Designing a minibinder for the XerD core-binding domain

The target is the core-binding domain of XerD, a tyrosine recombinase from Agrobacterium fabrum. Its binding site is mostly helical, with a patch of alanines and leucines beside a group of positively charged arginines.

Target sequence: GRDGARLESFLEMMSAERGAAANTLSSYEHDLADLREFLGRRGQSLTEAQTPDLSAYLTHLAAQGFAATSQARRLSSMRQFYRFLY

The starting binder, 90 residues long: MSIEELKEKLQELIEFADGVKNEKQYGLNSRFINVLFQHIRELLDEGYSEEEVVDEAVEFFDEVGNGDFSREKVRSLIEEAVKAIKKEMQ

Computed backbone of the complex, before any changes:
């Protein structure tokens, strides 16, 4: 689908153009897959998600008790992905 | 400089480097800065030295920003942030 194609393009761009290490790419893929699943439960895709959907995800992470380092890495993945789309 | 002013300065650096502004990016950047400051507080609370906390926080910031920032400016702001947070915790 569109999310899958966009995610694949993002990871390819990060690998080829930014030289991201394998561990970094794996983290991006894992983090964005988790976001995609959360958004899917809200009837949204990665590409169509709006600010309230993303805010809900971040609030969900905080409410789950994720450590600041885990929240930061997921935020980094999200920031890089949405920057890629624009 | 206040903690809020330091957050604003760090967010300005990210937004300048991004070159693209939209509601989603602004919100993600703001949340990241808040998480960064929370992380600083947690490390200080765990007893890490100021230098260790600054090093860790700079590393986190660089990971987000793709290295397009002045490293000296980023480090300087984070050093101020660590000192301000540590003083607030006392």
């Amino acid at each position: 689908g569109r999310d899958g194609a966009r995610l694949e393009s993002f990871l390819e761009m990060m690998s080829a153009e930014r030289g991201a290490a394998a561990n970094t790419l794996s983290s991006y893929e894992h983090d964005l897959a988790d976001l995609r699943e959360f958004l899917g439960r809200r009837g949204q895709s990665l590409t169509e998600a709006q600010t309230p959907d993303l805010s809900a995800y971040l609030t969900h992470l905080a409410a789950q008790g994720f450590a600041a380092t885990s929240q930061a890495r997921r935020l980094s993945s999200m920031r890089q992905f949405y920057r890629f789309l624009y | 400089m206040s903690i809020e002013e330091l957050k604003e300065k760090l967010q300005e650096l990210i937004e300048f480097a991004d070159g693209v502004k939209n509601e989603k990016q602004y919100g993600l950047n703001s949340r990241f800065i808040n998480v960064l400051f929370q992380h600083i507080r947690e490390l200080l609370d765990e007893g890490y030295s100021e230098e260790e906390v600054v090093d860790e926080a700079v590393e986190f910031f660089d990971e987000v920003g793709n290295g397009d920032f002045s490293r000296e400016k980023v480090r300087s702001l984070i050093e101020e942030a660590v000192k301000a947070i540590k003083k607030e915790m006392q």

All structures and binding outcomes here are computed predictions, with no assay behind them.

At the start, the binder's second helix lies along target residues including Leu58, Ala68, Ala72 and Leu75. Its first helix reaches target Arg79 and Arg83, and its third meets target Thr69, Ala72 and Ser76. Each mutant binder is made from and compared with the reference, the best design so far.

1. Do R31Q, F32L and E42A affect binding? They don't appear to: predicted binding is about the same, and the reference stays. In the binder's second helix, Gln31 still rests against target Leu58 but loses arginine's hydrogen bond to that backbone and its contact with target Leu75. Binder Lys24 gains a hydrogen bond, which may compensate. Positions 32 and 42 have little contact to lose.

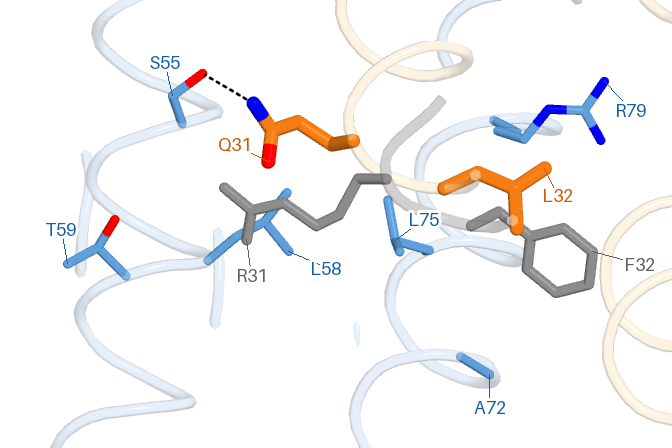
R31Q and F32L, with old side chains gray, new ones orange, and target Ser55, Leu58, Thr59, Ala72, Leu75 and Arg79 blue. Each close-up shows one of several predicted models, with close polar atoms joined by dashes; a bond that most other predictions lack is treated as absent in the text.

2. Do E23V and N29Q compromise binding relative to the reference? Yes, predicted binding weakens. In the reference, binder Glu23 only grazes target Thr51, while binder Asn29 hydrogen-bonds to target Arg79. That makes N29Q the likelier cause, but the mutant cannot be placed reliably on the target.

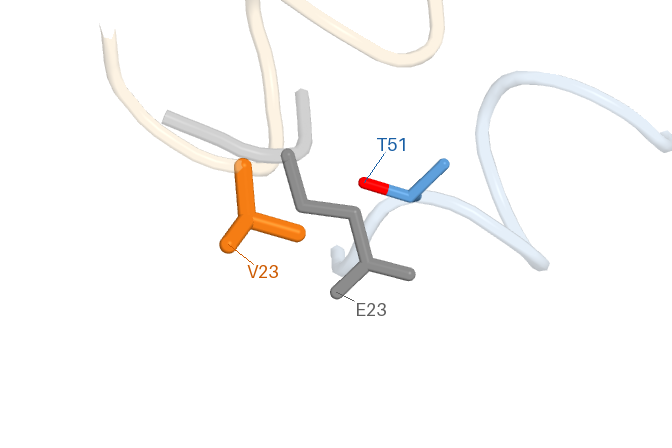
E23V beside target Thr51.

3. After L28K and V35I, how well does the binder bind? Probably far less well, and its placement is uncertain. In the reference, binder Leu28 lies against target Met78 and Arg79, and binder Val35 nestles among target Ala68, Gln71, Ala72 and Leu75. A charge at the first spot or extra bulk at the second could unseat the helix.

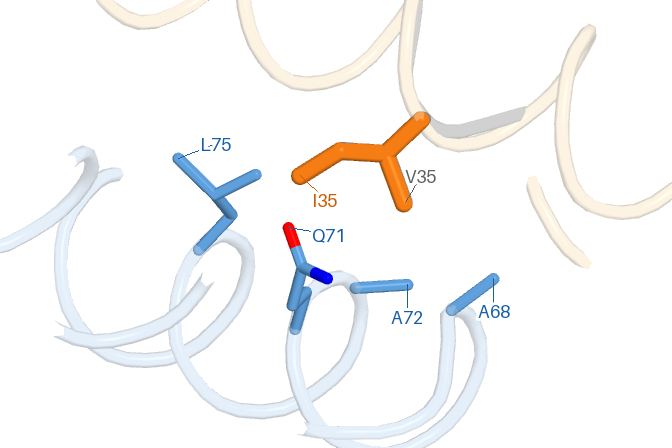
V35I overlaid on the reference pose, with target Ala68, Gln71, Ala72 and Leu75.

4. So if I introduce G65M, does binding go down? No, it is predicted to rise sharply. The binder's loop glycine makes no lasting contact, whereas methionine lies against target Arg79, plausibly covering the nonpolar stem of that side chain. Binder Asp18 and Gln25 gain hydrogen bonds and Phe32 gains packing, although Val64 loses a backbone hydrogen bond. This mutant becomes the reference.

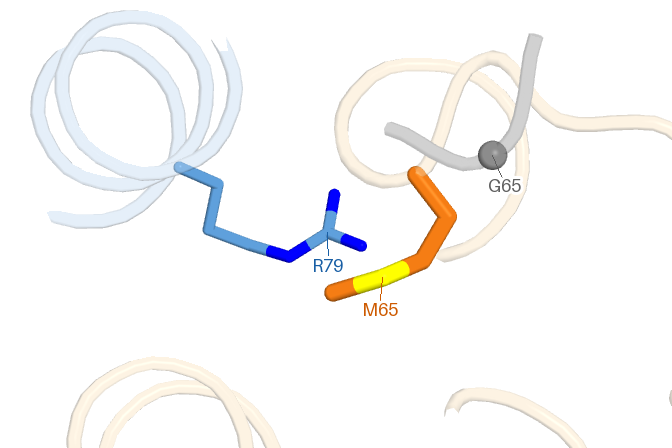
G65M beside target Arg79.

5. Are V20G, Q25Y and H39I deleterious? Yes, severely so in the prediction. In the reference, binder Val20 touches target Tyr86, binder Gln25 hydrogen-bonds to the backbone of target Arg79, and binder His39 meets target Ala68. With no dependable structure for the mutant, the loss cannot be traced to any one of these contacts.

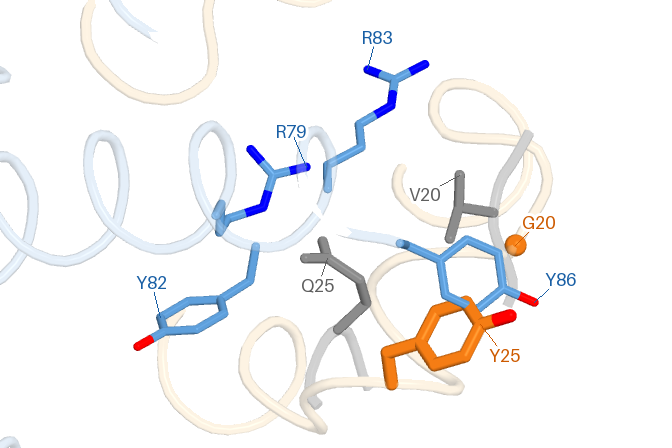
Q25Y and V20G overlaid on the reference pose, with target Arg79, Tyr82, Arg83 and Tyr86.

6. Do N22Y, N29S and F60Y change how the binder binds? They seem to: computed binding is much weaker, with no clear bound arrangement. Serine may be too short to keep binder Asn29's hydrogen bond to target Arg79. The tyrosines could also crowd target Tyr86, which binder Asn22 touches, or target Ala68, Thr69 and Ala72, where binder Phe60 sits.

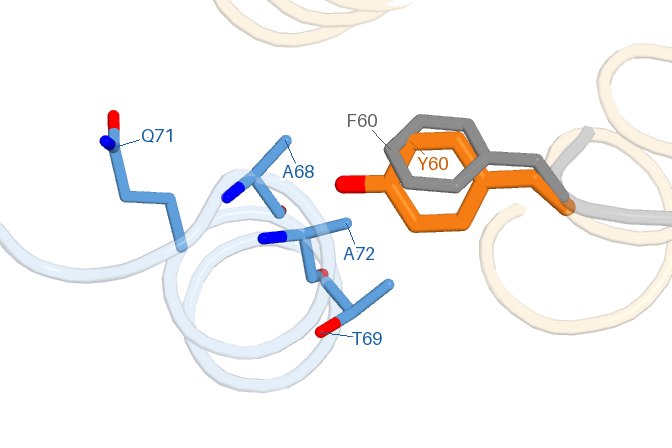
F60Y overlaid on the reference pose, with target Ala68, Thr69, Gln71 and Ala72.

7. Do D18N, V20M and N29F compromise binding? Yes, predicted binding falls steeply, and the new contacts are uncertain. Asparagine lacks the charge behind binder Asp18's salt bridges to target Arg79 and Arg83, and a phenyl ring cannot replace binder Asn29's hydrogen bond. Either could be responsible, as could the longer Met20 near target Tyr86.

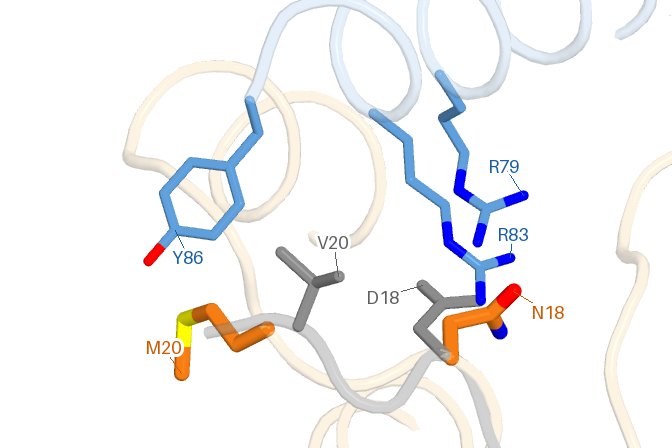
D18N and V20M overlaid on the reference pose, with target Arg79, Arg83 and Tyr86.

8. After M65W, how well does the binder hold on? Probably much less well. Tryptophan gives up methionine's packing against target Arg79 and merely brushes target Gln80, while binder Arg31 loses a hydrogen bond to target Thr59. This single mutation suggests that a flexible chain fits here better than a large, rigid ring.

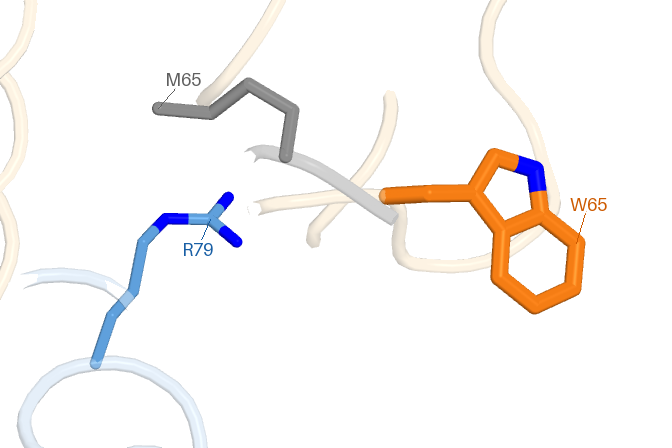
M65W beside target Arg79.

9. If I introduce N22S, E23D and N66D, does binding drop? No, it is predicted to go up. Binder Ser22 keeps the contact with target Tyr86, and binder Asp23 eases away from target Thr51. In the binder's loop, Asn66 only skims target Gln80, whereas Asp66 also comes near target Arg18 and Arg79. Charge attraction may help, though such light contacts do not establish the cause. All three mutations join the reference.

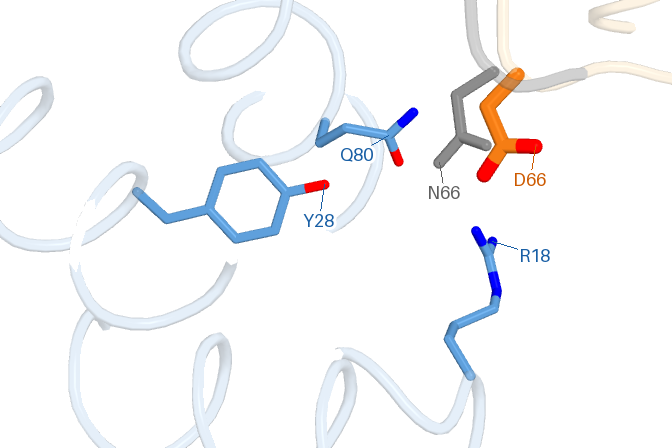
N66D with target Arg18, Tyr28 and Gln80.

10. Are Q25Y, Q38A and M65Y harmful to binding? Yes, the predicted loss is large. Binder Tyr25 still touches target Arg83 but lacks glutamine's hydrogen bond to the backbone of target Arg79. Binder Tyr65 lies against Arg79 as methionine does, and position 38 has no stable contact either way. Contacts with target Tyr86 and a hydrogen bond to target Leu58 are lost, so the rings may shift the fit.

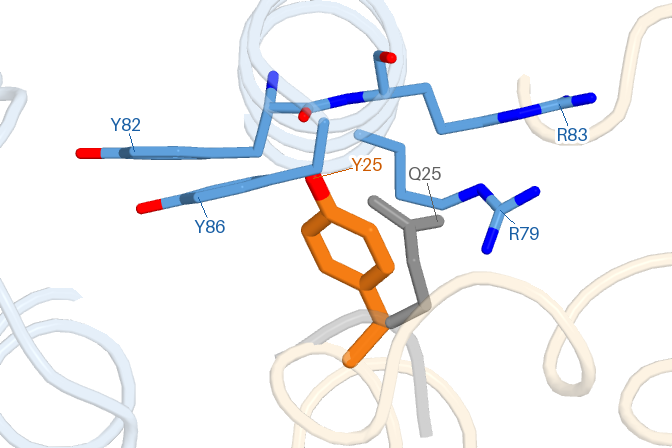
Q25Y with target Arg79, Tyr82, Arg83 and Tyr86.

11. Do D18R, L28V and R31E affect binding? Apparently so: modelled binding weakens greatly, and no reliable complex emerges. D18R swaps the salt-bridge partner of target Arg79 for a charge likely to repel it. L28V shortens a side chain touching target Leu75, Met78 and Arg79, and R31E removes a hydrogen-bond donor to target Leu58 and Thr59.

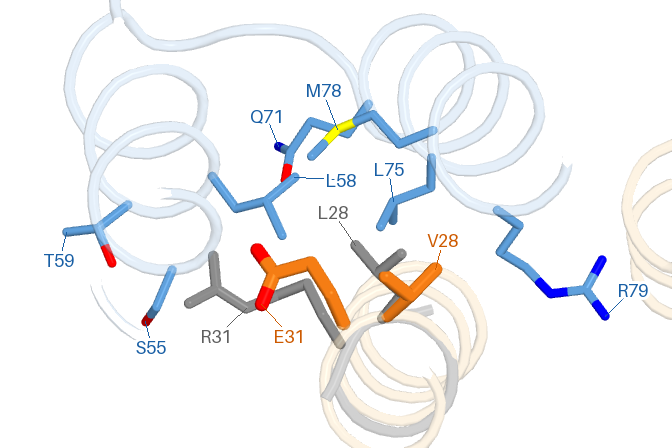
R31E and L28V overlaid on the reference pose, with target Ser55, Leu58, Thr59, Gln71, Leu75, Met78 and Arg79.

12. Do V20P, K21E and R31L compromise binding relative to the reference? Yes, heavily, according to the prediction. Binder loop positions 20 and 21 lose touch with the target, including valine's packing against target Arg83 and Tyr86. Binder Leu31 meets target Leu54, Ser55 and Leu58 but cannot make arginine's hydrogen bonds. Both regions may contribute.

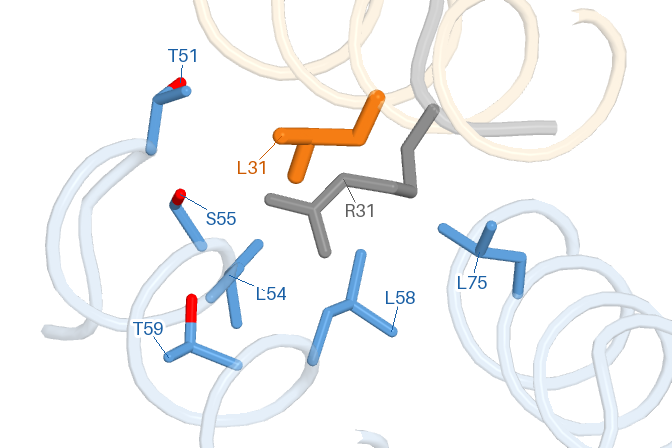
R31L with target Thr51, Leu54, Ser55, Leu58, Thr59 and Leu75.

13. After D18E and F60L, how well does the binder bind? Probably better than before. The reference's Asp18 pairs only with target Arg79, while Glu18 bridges to Arg83 too, perhaps through its longer reach. Binder Leu60 keeps only target Ala72 of phenylalanine's partners, but binder Val35 gains contact with target Ala72 and Leu75. Neither mutation is tested alone, and both enter the reference.

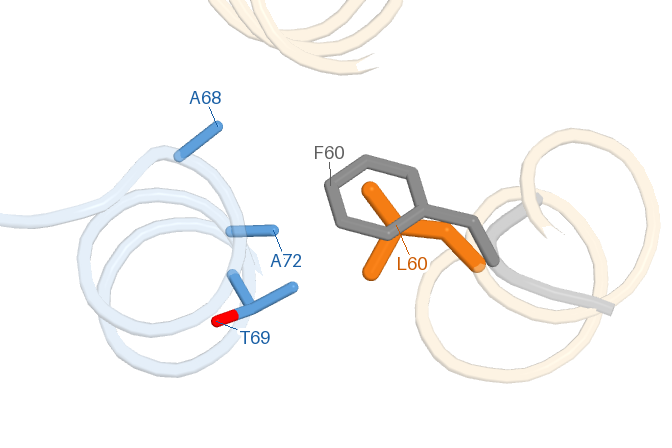
F60L with target Ala68, Thr69 and Ala72.

14. So if I make R31S and M65Y, does binding go down? Yes, it is expected to drop a long way. Binder Ser31 hardly reaches target Leu58 and Leu75 and loses arginine's hydrogen bonds. Binder Tyr65 keeps methionine's contact with target Arg79, but binder Asn29's bond to that arginine disappears, along with some of Val35's packing. The second helix seems to lose its grip.

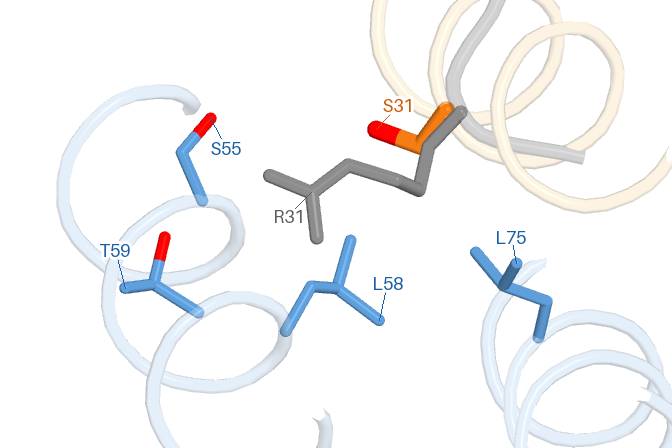
R31S with target Ser55, Leu58, Thr59 and Leu75.

15. Are R31Y and V64D deleterious? Yes, predicted binding is far weaker. Binder Tyr31 preserves packing against target Leu58 and Leu75 without arginine's hydrogen bonds. In the third helix, Asp64 gains a hydrogen bond to target Ser76 and a salt bridge to target Arg79, but loses valine's contact with target Ala72. The new bonds may not repay the cost of partly burying a charge.

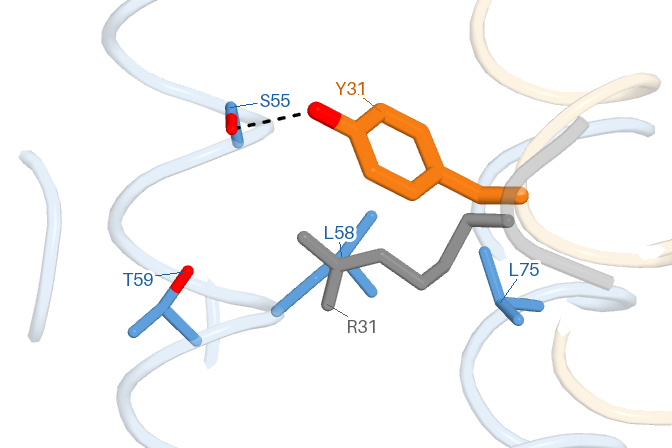
R31Y with target Ser55, Leu58, Thr59 and Leu75.

16. Does N29Q alone affect binding? It seems to: predicted binding weakens. Binder Asn29 hydrogen-bonds to target Arg79, whereas Gln29 only grazes it, and binder Ser22 slips off target Tyr86. The amide is the same, so the extra carbon probably misplaces it, which could also account for mutant 2.

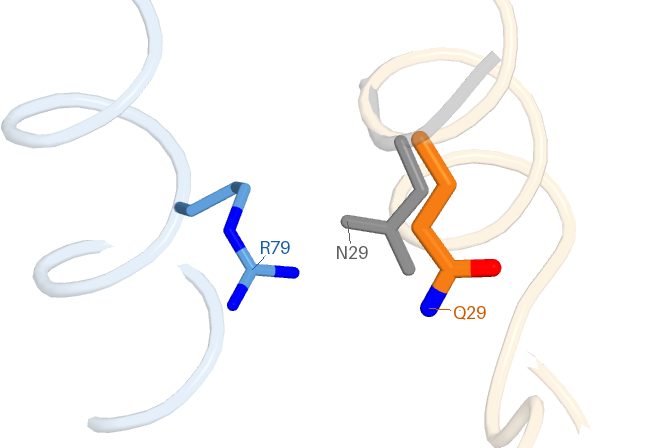
N29Q beside target Arg79.

17. Do Q25K, E63K and V64N compromise binding? Yes, computed binding is much worse. Binder position 25 leaves target Arg83 for a backbone hydrogen bond to target Thr51, and position 63 loses a faint contact with target Ser76. Binder Asn64 hydrogen-bonds to target Arg73 and Ser76 instead of Arg79, while binder Lys24 loses target Ala49 and Leu54. Added positive charge may push the binder out of place on this arginine-rich surface.

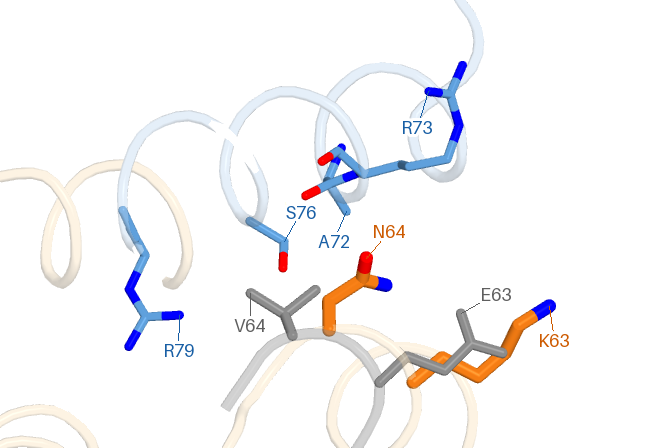
V64N and E63K with target Ala72, Arg73, Ser76 and Arg79.

The best design overall is mutant 13, which carries D18E, N22S, E23D, F60L, G65M and N66D. It is predicted to bind far better than the start, with a confidently modelled interface.

Its sequence: MSIEELKEKLQELIEFAEGVKSDKQYGLNSRFINVLFQHIRELLDEGYSEEEVVDEAVELFDEVMDGDFSREKVRSLIEEAVKAIKKEMQ

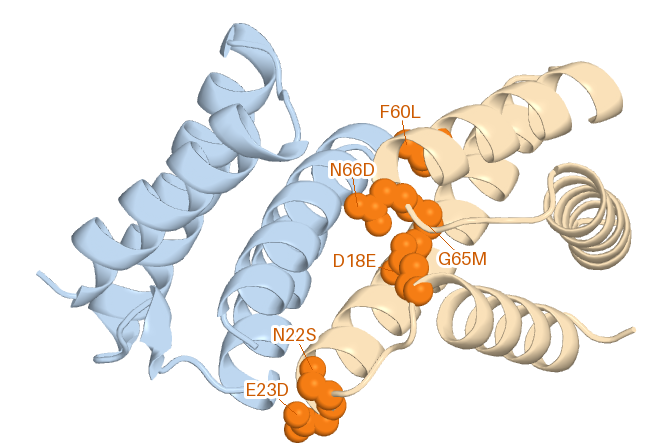
The final complex, with the target pale blue, the binder pale orange and side chains that differ from the start as orange spheres.

The predictions favor a binder that surrounds target Arg79. Methionine at binder position 65 packs against it and does much better than glycine or tryptophan. Asparagine at 29 hydrogen-bonds to it and does better than glutamine. Acids seem to suit the arginines, though they arrive alongside other mutations: in the final complex, binder Glu18 pairs with target Arg79 and Arg83, and binder Asp66 with target Arg18 and Arg83.

Across the nonpolar patch, the favored design uses modest hydrophobic side chains at binder Leu28, Val35, Leu60 and Val64. Binder Lys24 and Arg31 add hydrogen bonds to the target's backbone. Position 31 appears to prefer a long, flexible polar side chain, since glutamine is tolerated in one combination.

The predictions argue against aromatic rings at binder position 65. Less certainly, because the evidence comes from combined mutations, they also disfavor tyrosine at 25, charged or polar groups at 28 and 64, and new positive charge facing the target's arginines.